Target, a heme-binding protein (possibly one domain of it): MGGLDLSTAERLVEAAVAHARTLDVQISAAVVDAGGHLVAFARMDGAEVAGPTLAVDKAYTAVAQSTPTDELAVLCAPGGPLFGLQANGGGRYVIFGGGIPLRENGADGGRIVGGVGVSGAAVEDDTACARAAVAAFARSPTGVPLS

Starting design, a 94-residue minibinder: GREELERQLEILKLERKRLFRVLSDDMHNFHDTTRELLQELATSPRSGDPEFQAYIERRIAEAAEEFVRAYGRDAAALAEVRAKIAEVKRRLAQ

Structure prediction before any mutation:
Amino acid sequence: MGGLDLSTAERLVEAAVAHARTLDVQISAAVVDAGGHLVAFARMDGAEVAGPTLAVDKAYTAVAQSTPTDELAVLCAPGGPLFGLQANGGGRYVIFGGGIPLRENGADGGRIVGGVGVSGAAVEDDTACARAAVAAFARSPTGVPLS
Amino acid sequence: GREELERQLEILKLERKRLFRVLSDDMHNFHDTTRELLQELATSPRSGDPEFQAYIERRIAEAAEEFVRAYGRDAAALAEVRAKIAEVKRRLAQ
């Protein structure tokens, strides 16, 4: 059992949802693996209709671009080095906050094993919920290193 | 009294939820508009024309300016509602 398994992905989705409850917001949360494929997803009751698609695409974007989606917003601004990126990827790339790559050992430079995406509230709240999932991953990874 | 504060809190939470939707709409509209303009630039018969490129970039800059004003206004409104919620919660805790 290597990499990001279902049990871990479900735990990370639950961490994002738990944090959303503390903020009193209703979100959709998604976890994708290193190939960008959906592993786990939850939609809170009352979450906005666009949230499920955006949560998955934020998680996908974070893995595909190896970058948190709020950092992509800066890079993709007019005059930025990735300007125009949102016209690529078949329309899936989301360049605003709420998506964060999951890295081995939680460190910068660690290998990407998946991504988390959150959508449904203010962008700052979406990002905070995604960070809660990242923190949960850092505290208790799968216990089996990706190889 | 307590009943009035609880009613105030309920009303404020509904306004907060409305503002979440408004902020989400602001962001989605700007993202979609920008993507559509960039797609138009990429697929147009004029895609190699510097004048057309400058026109599209100006349109995106205008959309960005409108987004900054709208999102900034709506985010400020959300911050005010959150401050009022915090104050009502403090009074209820006494």
């Amino acid at each position: 059992m290597g990499g990001l398994d279902l049990s871990t992905a479900e735990r990370l989705v639950e961490a994002a949802v738990a944090h959303a409850r503390t903020l009193d917001v209703q979100i959709s949360a998604a976890v994708v693996d290193a190939g960008g494929h959906l592993v786990a997803f939850a939609r809170m009751d009352g979450a906005e209709v666009a949230g499920p698609t955006l949560a998955v695409d934020k998680a996908y974007t974070a893995v595909a671009q190896s970058t948190p989606t709020d950092e992509l917003a800066v890079l993709c601004a007019p005059g930025g080095p990735l300007f125009g990126l949102q016209a690529n990827g078949g329309g899936r790339y989301v360049i605003f906050g709420g998506g964060i790559p999951l890295r081995e050992n939680g460190a910068d430079g660690g290998r990407i094993v998946g991504g988390v995406g959150v959508s449904g509230a203010a962008v700052e709240d979406d990002t905070a919920c995604a960070r809660a999932a990242v923190a949960a991953f850092a505290r208790s990874p799968t216990g089996v290193p990706l190889s | 009294g307590r009943e009035e504060l609880e009613r105030q809190l309920e009303i404020l939470k509904l306004e907060r939820k409305r503002l979440f939707r408004v902020l989400s709409d602001d962001m989605h509209n700007f993202h979609d508009t920008t993507r559509e303009l960039l797609q138009e630039l990429a697929t147009s018969p004029r895609s190699g024309d510097p004048e057309f490129q400058a026109y599209i970039e100006r349109r995106i800059a205008e959309a960005a300016e409108e987004f900054v004003r709208a999102y900034g206004r709506d985010a400020a409104a959300l911050a005010e509602v959150r401050a009022k919620i915090a104050e009502v919660k403090r009074r209820l805790a006494q």

The binder met the site mainly through its first helix. Binder R16 and F20 lay by the target's D24–V25 loop, M27 and H31 against target F96, and L38 on the loop holding target F83 and G84. From the second helix, I60 touched target P78 and F83, and R82 paired with target D125. Nothing was measured: all structures and outcomes here were computed.

The first candidate, R16H, was thought to leave the binder much less able to bind the target. Arginine had formed a salt bridge with target D24, whereas the histidine variant found no reliable placement. A shorter, mostly neutral side chain may have been a poor partner for that acid.

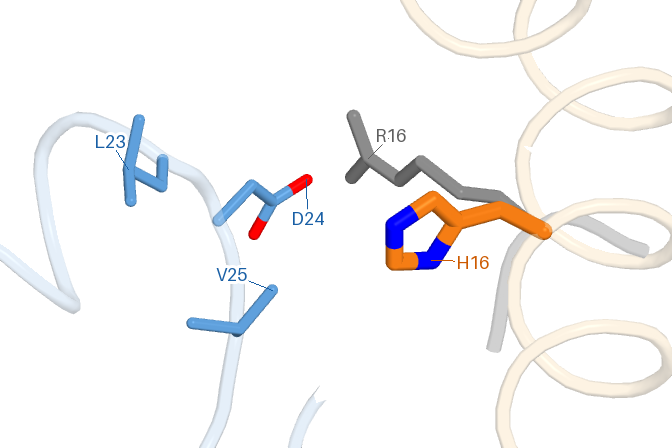
R16H near target L23, D24 and V25, with the old side chain gray, the new one orange and target residues blue. Each close-up shows one of several predicted models, with close polar atoms joined by dashes; the text counts only contacts that most of the models share.

The predicted binding call for H31Y was a loss. Histidine had rested against target F96, and with tyrosine the model could not settle on a complex. The larger ring perhaps lacked room.

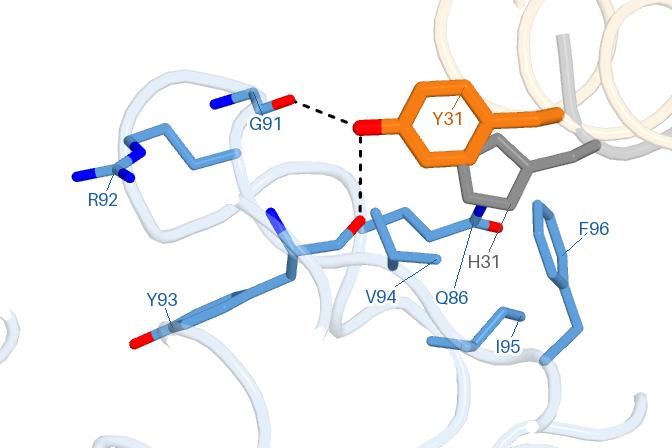
H31Y beside target Q86, I95 and F96.

Per the model, H28Y probably did not alter affinity. Either ring lay against target L54, suggesting some tolerance for size. Binder R16 lost its bridge to target D24 without a net penalty, so that pairing was not always needed.

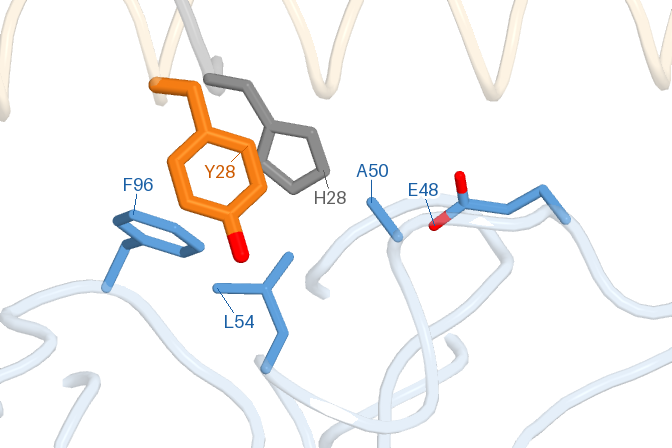
H28Y near target A50, L54 and F96.

L23G with I60M seemed to leave predicted affinity far lower. Leucine had grazed target A122, and isoleucine had covered target P78 and F83; the variant had no dependable pose. Glycine can destabilize a helix, but either edit could have been responsible.

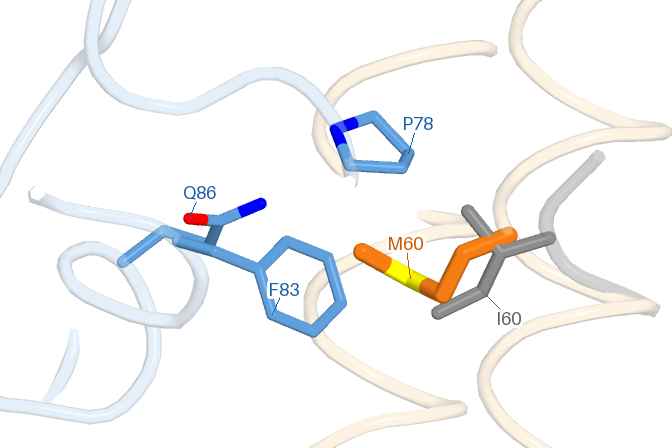
I60M near target P78 and F83.

In the model, L23Y with Q39K rendered the binder much less sticky. The original side chains had only brushed target A122 and A87, respectively. With no trustworthy complex for the variant, the contacts did not explain the drop.

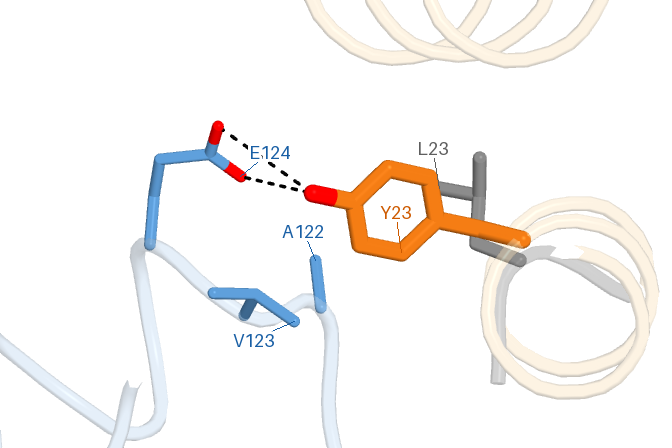
L23Y beside target A122, V123 and E124.

When introduced, R35Y had no clear effect on predicted binding. Tyrosine kept arginine's contact with target Q86 and also reached target A87 and G91. Touching more surface was not enough to displace the incumbent, still the starting design.

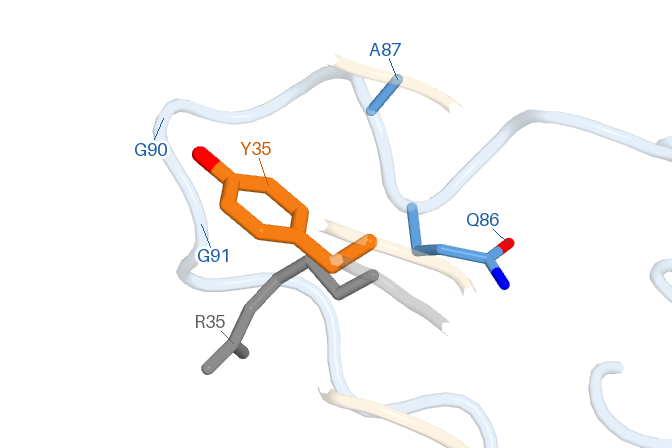
R35Y near target Q86, A87 and G91.

The R16M and Q39G variant was expected to be less able to bind. It gave up the charge facing target D24, put glycine in the helix near target A87, and could not be placed with confidence. Either change might have mattered.

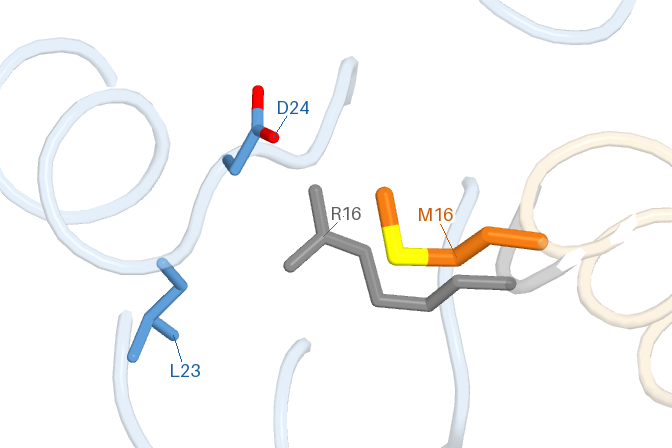
R16M near target L23 and D24.

The computed call for L38I was no change. Isoleucine kept leucine's contacts with target F83, G84 and Q86 and added A87, while binder R21 gained a salt bridge to target E48. The two equally sized hydrophobic side chains appeared interchangeable here.

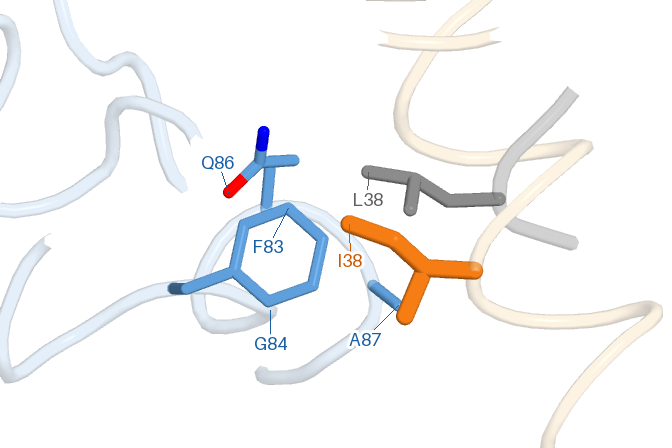
L38I against target F83, G84, Q86 and A87.

According to the model, S24V with Y71E probably lowered affinity sharply, and no credible pose emerged. Valine could not make serine's hydrogen bond to target E48. Glutamate brought a negative charge near target E124, which tyrosine had skimmed. Both were plausible liabilities.

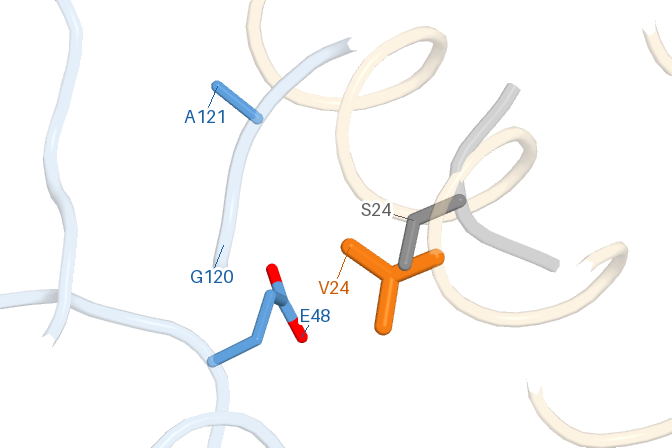
S24V near target E48, G120 and A121.

It appeared that K17Y with I60L left modelled affinity lower. Lysine had scarcely met target Q26, while isoleucine had sat on target P78 and F83. The variant's placement was uncertain, and the effects of added bulk and altered branching could not be separated.

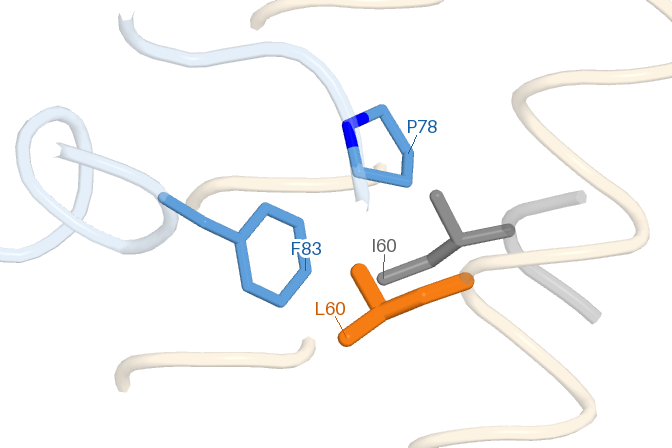
I60L near target P78 and F83.

F20I with I60V made the binder far stickier in the prediction. Both side chains shrank: I20 kept target A121 but let go of V25, and V60 kept target F83 while easing off P78. Binder H31 gained a hydrogen bond to the backbone of target I95. Less bulk may have let the helices seat better, though neither edit was tested alone. This candidate became the incumbent, carrying both edits forward.

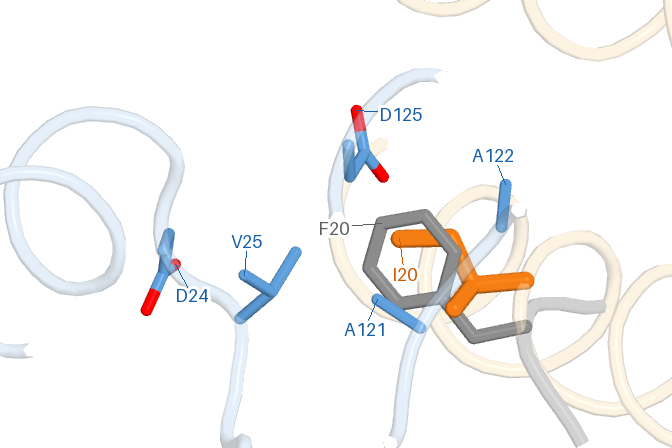
F20I near target V25, A121 and A122.

Introduced together, I20L and R82D greatly impaired predicted binding. Leucine only grazed target A121, where isoleucine had packed. Aspartate lost arginine's salt bridge to target D125 and made no lasting contact. Charge reversal was a likely contributor, although the poorer fit at position 20 could have shared the blame.

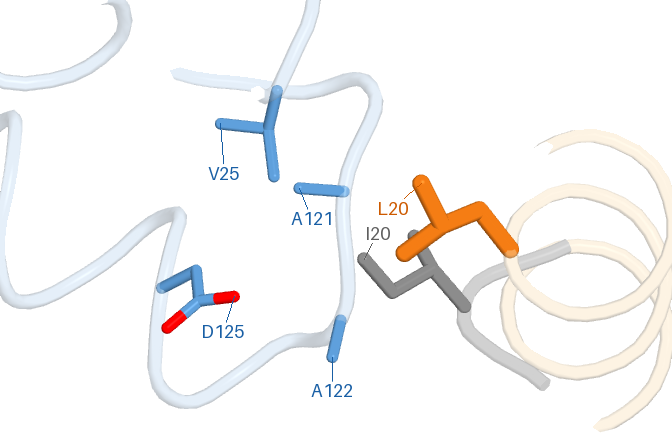
I20L near target V25, A121 and A122.

The I20T and L23Y variant was predicted to bind less well. Threonine still touched target A121, and tyrosine kept leucine's contact with target A122 while hydrogen bonding to E124. Elsewhere, despite other new bonds, binder S24 lost its bond to target E48, and binder L38 and E57 lost contact with target G84 and F83, respectively. Local gains may have come at the cost of the wider fit.

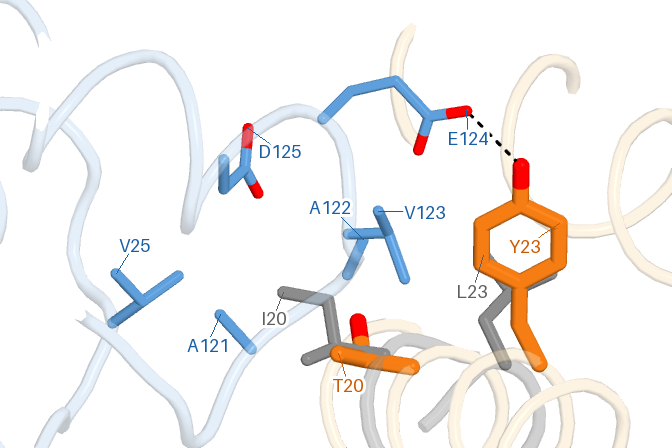
I20T and L23Y near target A121, A122 and E124.

For A64V, the modelled binding call was no change. Valine settled against target P78, which alanine had hardly reached. The extra hydrophobic contact apparently added little, and the edit was not kept.

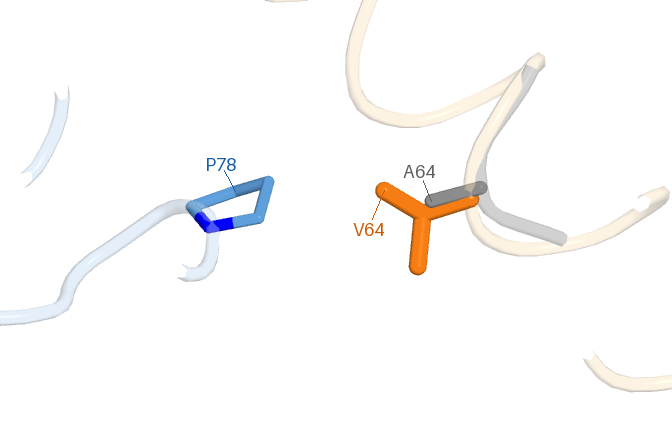
A64V beside target P78.

By the model's estimate, R82W probably cut affinity severely. A bulky neutral ring replaced the arginine paired with target D125, and no convincing complex remained. As a lone edit, it strengthened the inference that this acid favored a positive partner.

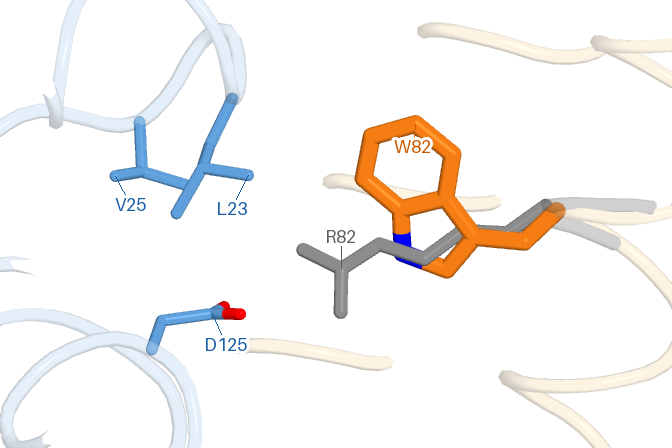
R82W, laid onto the earlier design's pose, near target L23, V25 and D125.

R35S with V60W seemed to leave predicted affinity where it was. Serine hydrogen bonded to target Q86, where arginine had packed, and tryptophan spread beyond target F83 to A77 and P78. Position 60 could therefore accept bulk, at least alongside this edit, but the incumbent stayed.

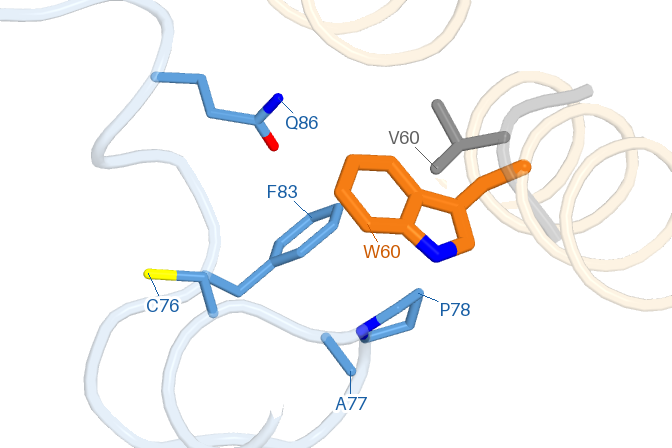
V60W near target A77, P78 and F83.

In the computed complex, L38N rendered the binder stickier. Asparagine gave up leucine's contact with target F83 but hydrogen bonded to the backbone of target G84 and Q86. Binder H31 and T34 also gained hydrogen bonds to target Q86. A small amide probably suited the loop's exposed backbone, which neither leucine nor isoleucine could bond with through its side chain. L38N joined the incumbent.

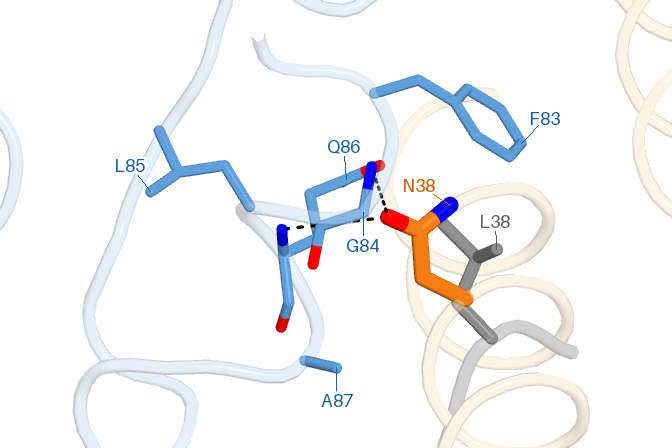
L38N against target F83, G84 and Q86.

Once introduced, N38H impaired predicted binding. Histidine lay against target F83, G84 and Q86 but lacked asparagine's backbone hydrogen bonds. Binder H31 also lost its bonds to target Q86, and binder Y71 its bond to the backbone of target V123. Polarity alone seemed insufficient without the amide's geometry.

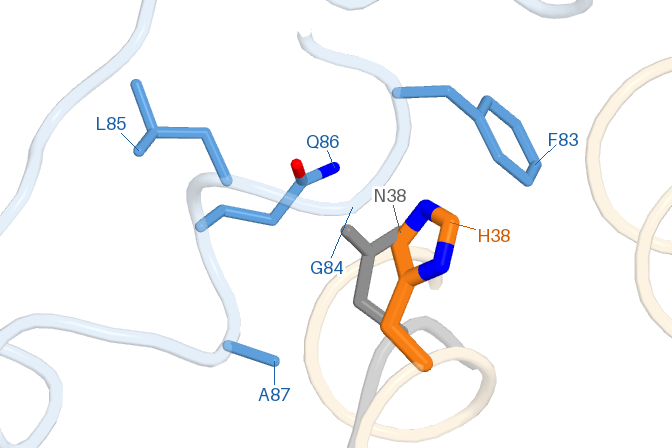
N38H against target F83, G84 and Q86.

The best design overall carried F20I, L38N and I60V. It had a confidently modelled interface and was predicted to bind far better than the start.

Final design: GREELERQLEILKLERKRLIRVLSDDMHNFHDTTRELNQELATSPRSGDPEFQAYIERRVAEAAEEFVRAYGRDAAALAEVRAKIAEVKRRLAQ

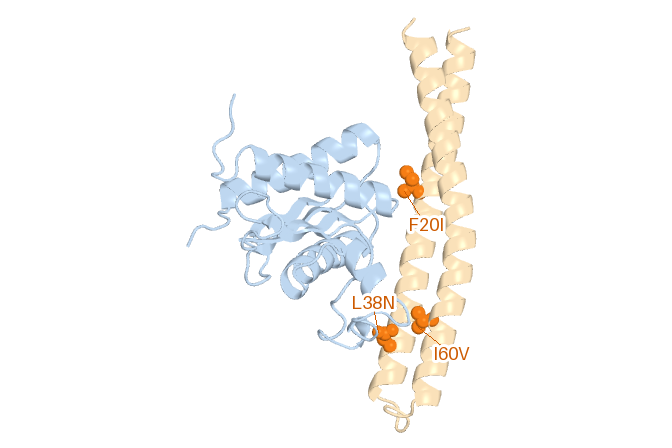
The final complex, with the target pale blue, the binder pale orange and side chains that differ from the start as orange spheres.

For this target, the predictions favored arginines at binder positions 16 and 82, facing target D24 and D125. They favored asparagine at 38 to bond with the target's G84–Q86 backbone, supported by binder H31 and T34 around target Q86. Hydrophobic contact came from binder M27 on target F96 and V123, and from the compact pair I20 and V60, favored together, on target A121 and F83. Binder S24 and Y71 supplied hydrogen bonds to target E48 and E124.

The predictions argued against replacing either arginine, enlarging binder H31 to tyrosine, or exchanging N38 for histidine. Glycine in the first helix and tyrosine at 23 also looked risky, though only paired edits tested them. Extra bulk at binder positions 28, 35 and 64 brought no expected gain, so well-matched contacts appeared to count for more than added surface.